Designing a nanobody against an HTH merR-type domain-containing protein

The target was an HTH merR-type domain-containing protein, with this sequence: MTQTTSSPASAPHSEAHRDGPLPRQRRTYTIGELAKMFEVTNRTIRFYEQEGLLAPERRGQTRIYSEKDRVRLKLTLRGKRLGFSLAEIREVVMMYDAMPDGNRRQLKRLLEILANKRADLEQQLEDIRLMQLDIDDVERRARDVLASLGDEAND

The starting nanobody, numbered sequentially like the target and not by an antibody scheme, was: QVQLQESGGGLVQAGGSLRLSCAASGNTYNIDYVGWYRQAPGKEREFVAGILWDMFRLYADSVKGRFTISRDNAKNTVYLQMNSLKPEDTAVYYCAVVTFRGGSPGGATDYWGQGTQVTVSS

Co-folded model of the target and the binder:
């Protein structure tokens, strides 16, 4: 008999005239709040939005960033600090979007990315060392010429 | 500077539950890692659970399925929900965080709380 109504207590409305429900508010952020939190400019945040790494909601003219957007920005900035390419940053952000709690496969992939970055840095250090050897050689030759000119003045 | 204060420890019977809290204050906006560690008398401190970048959650094998780590960024608080407690979980539990500041490499800093005692009686 009463399958009717009761169930569907499409209850949402009962909430709601301002007094009713106590919905849990989702934490949100303005662009200025995120910029201050991470010590970046609004321009930087907009750049990452344009690259698809952040997905704020629009409410009129205002961008509203979610807690997920805060984490995406954190991942982006930490990847950038570690020298990740934009593609690698996007991969990490996509891993978060797919499974926010992460799993073993995702952690292994992160470790793989880090190992590659370490190898790149080691190569850069070797290149710098070789450049220093070249500078030493040129400097030695230049000092020999200078010494020959200066010694004549003292003679 | 980050200051950490653990709470929620106490005495509980085996099979019971406790929820530990770690409240962070100070310059908390760049906390990249939060971990729980524990130390039983006469033993070395061991890893229990951690969160890296608000994404990667790790648990020691001895606590998987029984403990859950979570974070409430609005309150700058990290929680460790401990269910199905066993006498071998008896220890002082410490919260630790790692922060990065500034634009320079090598700016990571570790902070530790003072610890909260958990005692599980049989």
């Amino acid at each position: 008999m009463t399958q009717t109504t009761s169930s569907p207590a499409s209850a949402p409305h009962s909430e709601a005239h301002r007094d009713g429900p106590l919905p849990r508010q989702r934490r949100t952020y303005t662009i200025g709040e995120l910029a201050k939190m991470f010590e970046v400019t609004n321009r930087t945040i907009r750049f990452y939005e344009q690259e698809g790494l952040l997905a704020p909601e629009r409410r009129g003219q205002t961008r509203i960033y979610s807690e997920k957007d805060r984490v995406r920005l954190k991942l982006t900035l930490r990847g950038k600090r570690l020298g990740f390419s934009l593609a690698e940053i996007r991969e990490v952000v996509m891993m978060y979007d797919a499974m926010p709690d992460g799993n073993r496969r995702q952690l292994k992939r992160l470790l793989e990315i880090l190992a590659n970055k370490r190898a790149d840095l080691e190569q850069q250090l070797e290149d710098i060392r070789l450049m220093q050897l070249d500078i030493d050689d040129v400097e030695r030759r230049a000092r020999d010429v200078l010494a020959s000119l200066g010694d004549e003045a003292n003679d | 500077q980050v200051q950490l204060q653990e709470s929620g420890g106490g005495l509980v019977q085996a099979g019971g539950s406790l929820r530990l809290s770690c409240a962070a204050s100070g310059n908390t906006y760049n906390i990249d890692y939060v971990g729980w560690y524990r130390q039983a008398p006469g033993k070395e401190r061991e890893f229990v659970a951690g969160i890296l970048w608000d994404m990667f959650r790790l648990y020691a094998d001895s606590v998987k399925g029984r403990f859950t780590i979570s974070r409430d960024n609005a309150k700058n608080t990290v929680y460790l929900q401990m269910n199905s407690l066993k006498p071998e979980d008896t220890a002082v539990y410490y919260c630790a965080v790692v922060t990065f500041r500034g634009g320079s490499p090598g700016g990571a800093t570790d902070y530790w709380g003072q610890g909260t005692q958990v005692t599980v009686s049989s």

Every structure described here was predicted, and every effect was computed from the modelled interface, not measured.

The first trial, I31Y/R101N/G107D, ranked far worse than the starting design, which remained the incumbent, or best design so far. The backbone of Ile31 in the binder's CDR1 had formed a hydrogen bond to target Lys74, while Arg101 and Gly107 in CDR3 had only grazed target Arg81. The variant could not be placed reliably on the target, so its contacts were unknown and no single mutation could be blamed.

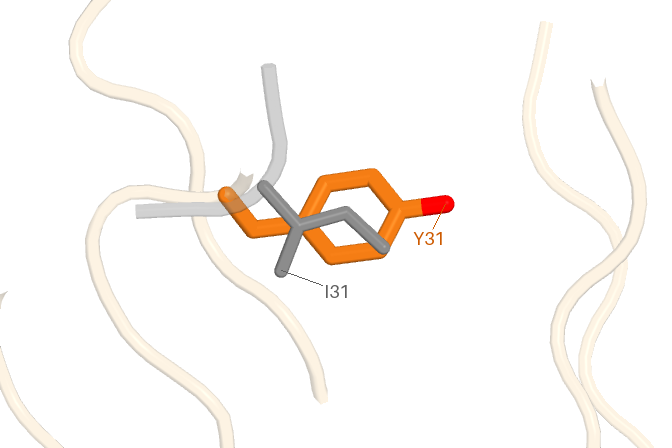
I31Y, with the variant laid onto the earlier pose, the old side chain in gray and the new one in orange; target residues, blue in these close-ups, are too distant to appear here. The close-ups each come from a single predicted structure, whose polar contacts are dashed; only those that persist from model to model count as bonds in the text.

In trial 2, M55F/F56I in CDR2 was predicted to bind more tightly, and it became the incumbent. Binder Met55 had rested against target Leu75, Met95 and Tyr96. Phe55 kept these partners, reached Gln106 and formed a hydrogen bond between its own backbone and that of target Gly102. A rigid aromatic ring plausibly suited this largely hydrophobic site better than a flexible methionine. Next door, the smaller Ile56 retained the contacts that Phe56 had made with target Gln106 and Leu107 but gave up Leu110.

The pose also shifted. Binder Trp53 met target Val92, binder Asp54 packed against target Lys74, and binder Arg57 gained a hydrogen bond to the backbone of target Pro100, while binder Asn30 lost its hydrogen bond to target Arg78. The gain belonged to the pair of mutations, since neither was tested alone.

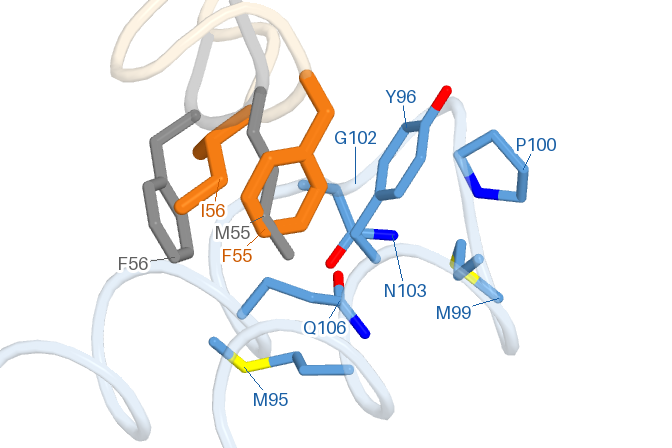
M55F/F56I, shown with target Met95, Tyr96, Pro100, Gly102 and Gln106.

With N30W in trial 3, the modelled interface improved, and the mutation was carried forward. Asn30 in CDR1 had been left with only a glancing contact to target Arg78, whereas Trp30 lay against Phe38 and Leu77 on the target's helices. The large indole probably covered a nonpolar patch that a short, polar amide could not use. A shift in pose also brought binder Phe55 against target Pro100.

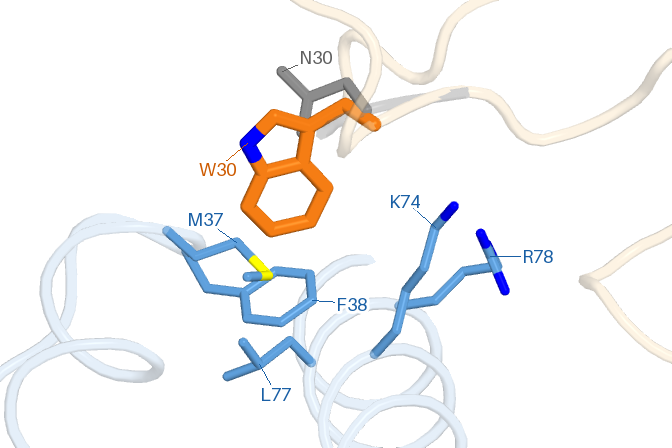
N30W, shown with target Met37, Phe38, Lys74, Leu77 and Arg78.

Trial 4, Y33T/R57V/D110N, was computed to be strongly unfavorable. Binder Arg57 had held a target loop through a salt bridge to Asp101, a hydrogen bond to the Pro100 backbone and a backbone-to-backbone hydrogen bond with Gly102. Val57, short and uncharged, made no lasting contact. Binder Asp110 had touched target Met1, which Asn110 did not, and position 33 made no steady contact in either form. The binder adopted a different pose. Losing the hold on the loop was a plausible cause, although the mutations could not be separated here.

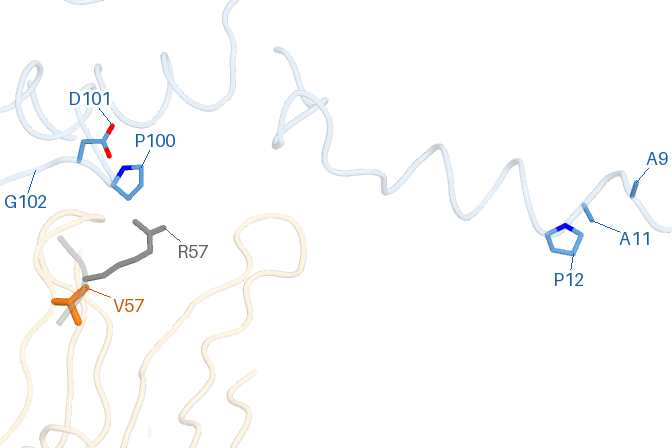
R57V, shown with target Pro100, Asp101 and Gly102.

R57T alone, in trial 5, was predicted to bind much more weakly. Binder Thr57 kept the backbone hydrogen bond with target Gly102 but lost the interactions with Pro100 and Asp101. As the pose shifted, binder Asp54 gained contact with target Val71 and lost its salt bridge to Arg70. The backbone bond was evidently not enough, which suggested that the reach and charged tip of arginine both served this acidic loop.

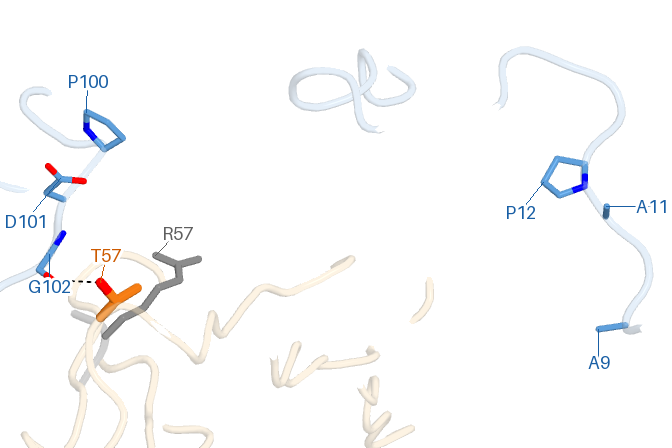
R57T, shown with target Pro100, Asp101 and Gly102.

The modelled interface deteriorated sharply with Y29K/Y33V/L58H in trial 6. Binder Tyr29 had packed against target Met37 and Phe38, with a backbone hydrogen bond to Lys74, and binder Leu58 had lain against target Arg104 and Leu107. Binder Tyr33 had no steady partner. No dependable pose emerged for the variant. Lysine and histidine may have been poor substitutes for nonpolar packing near basic target residues, but an effect of Val33 on the binder itself could not be excluded.

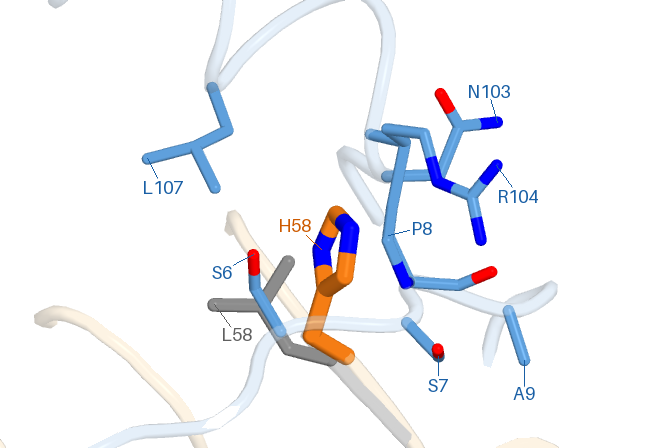
L58H, with the variant laid onto the earlier pose, shown with target Asn103, Arg104 and Leu107.

In trial 7, R57T/V98A ranked far below the incumbent. This time binder Thr57 merely brushed target Gly102 and Asn103, retaining none of the arginine's bonds to the loop. The pose shifted, and the salt bridge from binder Asp54 to target Arg70 was again lost. Position 98 in CDR3 had no lasting target contact as valine or alanine. Since R57T had been predicted to be very harmful by itself, it was sufficient to explain the result.

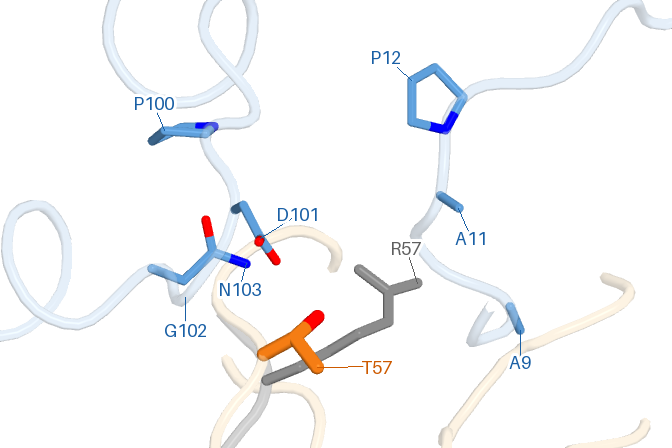
R57T, shown with target Pro100, Asp101, Gly102 and Asn103.

F55L/R57K/Y59F, in trial 8, was predicted to be very harmful, and its pose was too uncertain to interpret. Binder Phe55 had spanned target Leu75, Met95, Tyr96, Pro100 and Gln106, a surface that leucine might fill less completely. Lys57 preserved the positive charge but lacked the guanidinium group with which arginine could engage both target Asp101 and the Pro100 backbone. Binder Tyr59 had made no steady contact. Each substitution was conservative, and the trial did not reveal which of them mattered.

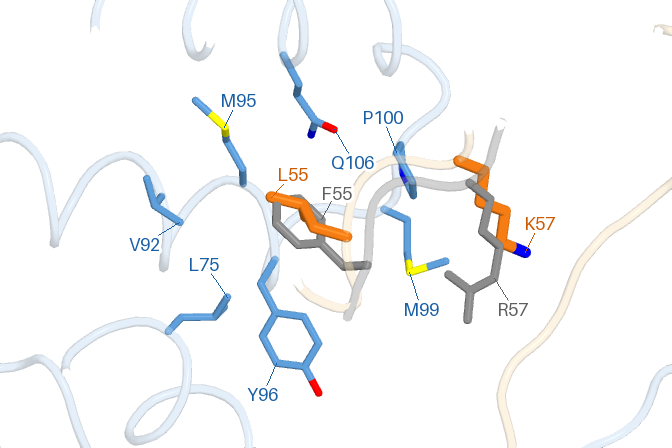
F55L/R57K, shown with target Leu75, Met95, Tyr96, Pro100 and Gln106.

Trial 9, I56L, was computed to be highly unfavorable. In the incumbent's current pose, binder Ile56 touched target Gln106, Leu107 and Leu110, but Leu56 kept only Gln106. The binder shifted, separating its Phe55 from target Gln106 and breaking the salt bridge between its Asp54 and target Arg70. Leucine and isoleucine are alike in size and hydrophobicity, so the difference probably lay in shape. Isoleucine, like the original phenylalanine, had reached the target's leucines, while a chain branched one carbon farther out did not.

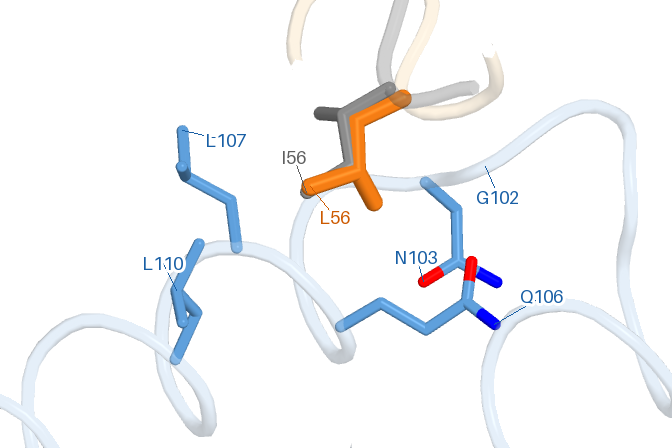
I56L, shown with target Gln106, Leu107 and Leu110.

The single mutation D110N in trial 10 ranked much worse. It removed a negative charge from CDR3, along with the contact to target Met1. In the shifted pose, binder Tyr29, Trp53 and Asp54 gained contacts with target Arg70, Phe84 and Val71, respectively. However, Asp54 lost its salt bridge to target Arg70 and its packing against Lys74, and binder Phe55 left target Pro100. A contact at the very end of the target chain hardly explained so large an effect. Asp110 may instead have influenced the shape of CDR3 or the binder's overall charge.

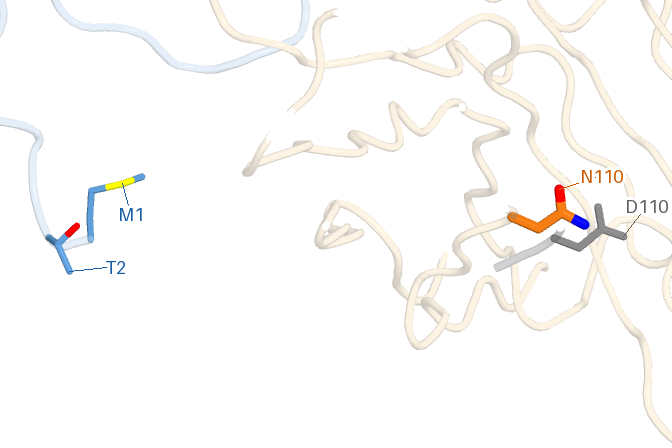
D110N, shown with target Met1 and Thr2.

Y33F/T99Y/R101F, in trial 11, was predicted to be helpful, and all three mutations passed into the new incumbent. Binder Arg101 had no steady partner by this stage, whereas Phe101 packed against target Arg78, Arg81 and Leu82. An aromatic ring can lie along arginine side chains and against leucine without bringing another positive charge to a basic surface. Binder positions 33 and 99 made no lasting target contact before or after. The pose shifted so that binder Asp54 met target Val71, while binder Trp53 left target Leu82 and Val92, and binder Phe55 left target Gln106. Phe101 offered the most visible explanation for the gain, but its contribution was not isolated.

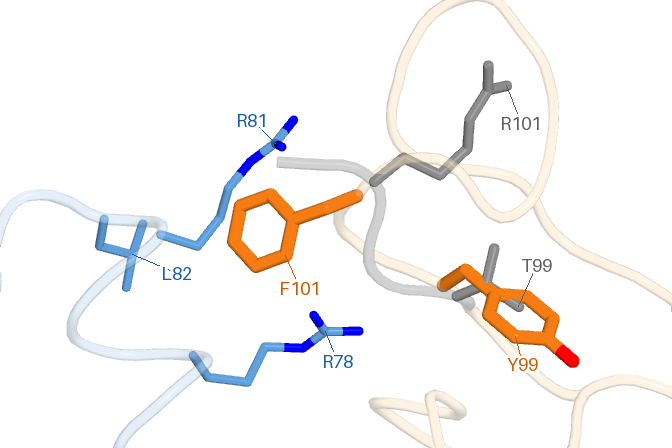
R101F/T99Y, shown with target Arg78, Arg81 and Leu82.

In trial 12, D32Q was predicted to bind far more weakly. Asp32 in CDR1 had packed against target Arg78 and formed a salt bridge with it. Glutamine is longer and neutral, and the variant yielded no trustworthy pose. The likely inference was that a short, negatively charged side chain helped to locate the binder at this arginine.

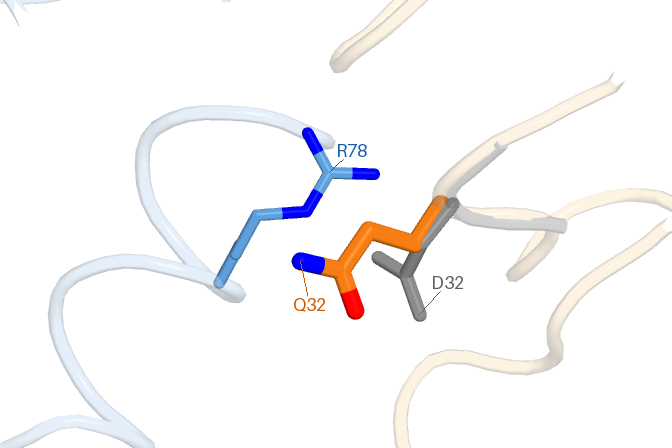
D32Q, shown with target Arg78.

With F55Y/I56L/V98P in trial 13, the modelled interface deteriorated greatly, leaving no reliable placement. Tyr55 added a hydroxyl to a binder ring that had sat among target Leu75, Met95, Tyr96 and Pro100. Pro98 could have constrained CDR3, although Val98 had made no steady target contact. The variant also replaced Ile56, then resting on target Gln106 and Leu107, with the leucine already computed to be very unfavorable, so it said little about the other two mutations.

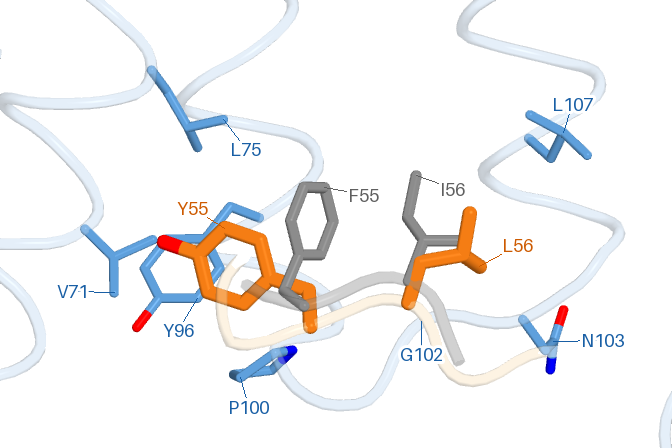
F55Y/I56L, with the variant laid onto the earlier pose, shown with target Leu75, Tyr96, Pro100 and Leu107.

Trial 14, D32E/F55W/I56L, ranked far worse than the incumbent and gave no credible pose. Binder Glu32 kept the charge that had paired with target Arg78 but placed it farther from the backbone, and binder Trp55 may have crowded the site around target Met95 and Tyr96. Because I56L was present again, neither explanation could be established.

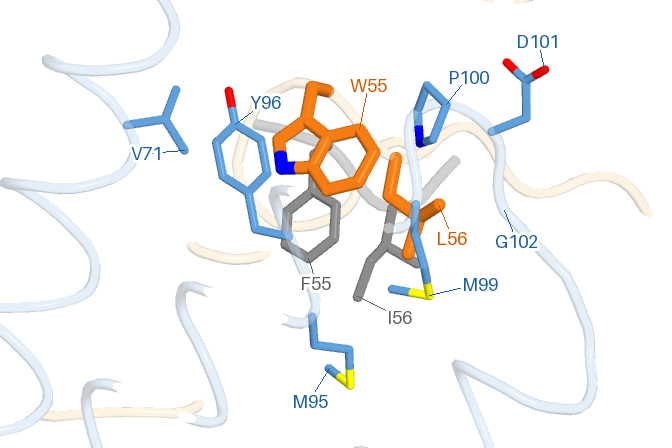
F55W/I56L, shown with target Val71, Met95, Tyr96 and Pro100.

A108P, in trial 15, was predicted to be harmless but offered no clear gain, and the incumbent was retained. Neither alanine nor proline at this CDR3 position made steady contact with the target. The pose shifted, but the loop apparently tolerated the stiffer backbone.

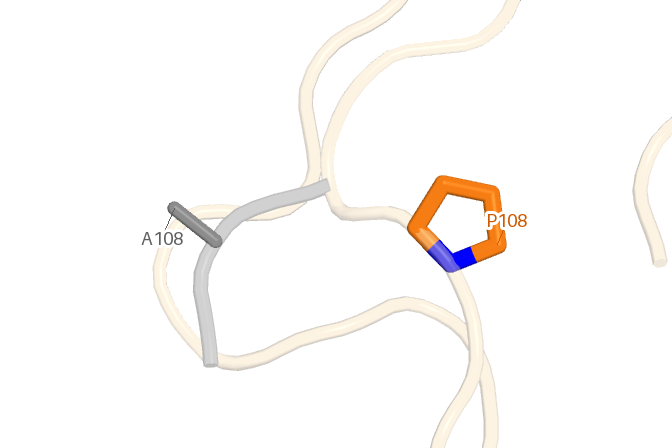
A108P, with the old binder laid onto the new pose and no target residue near enough to be drawn.

The best design overall came from trial 11 and carried N30W/Y33F/M55F/F56I/T99Y/R101F. It ranked far better than the starting nanobody, and its interface was predicted with confidence.

Its sequence was: QVQLQESGGGLVQAGGSLRLSCAASGNTYWIDFVGWYRQAPGKEREFVAGILWDFIRLYADSVKGRFTISRDNAKNTVYLQMNSLKPEDTAVYYCAVVYFFGGSPGGATDYWGQGTQVTVSS

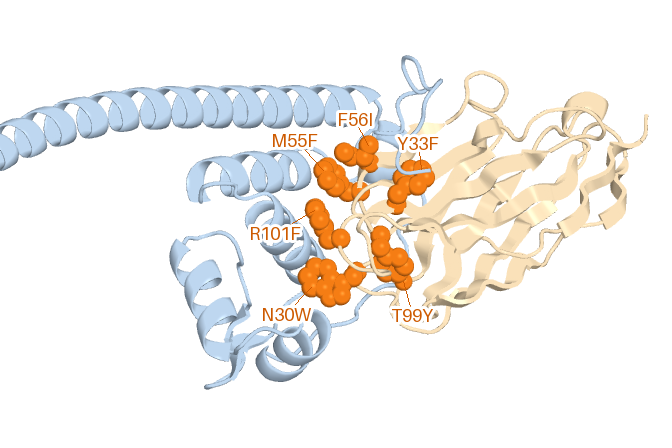
The whole final complex, with the target in pale blue, the binder in pale orange and the side chains that differ from the start as orange spheres.

Taken together, the predictions favored a binder that combined aromatic packing with well-placed charges. In CDR1, Trp30 covered target Phe38, Leu77 and Arg78, beside Tyr29 on target Met37. In CDR2, Trp53 lay on target Leu75, Arg78 and Leu110, Phe55 occupied the site formed by target Leu75, Met95, Tyr96 and Pro100, and Ile56 and Leu58 met target Leu107. In CDR3, Phe101 covered target Arg78, Arg81 and Leu82. The basic helical face of the target was matched by binder aspartates, with Asp32 at Arg78 and Asp54 at Arg70 and Lys74, while Asp101 in the target's loop was matched by binder Arg57.

The predictions argued most directly against neutralizing binder Asp32 or Asp110, shortening Arg57 to a small uncharged residue, and exchanging Ile56 for leucine. Alternatives to Phe55 fared poorly too, though they were only seen alongside other mutations. The favored approach was to preserve the salt bridges and the fit of CDR2, and to place aromatic side chains where an underused binder position faced nonpolar target surface.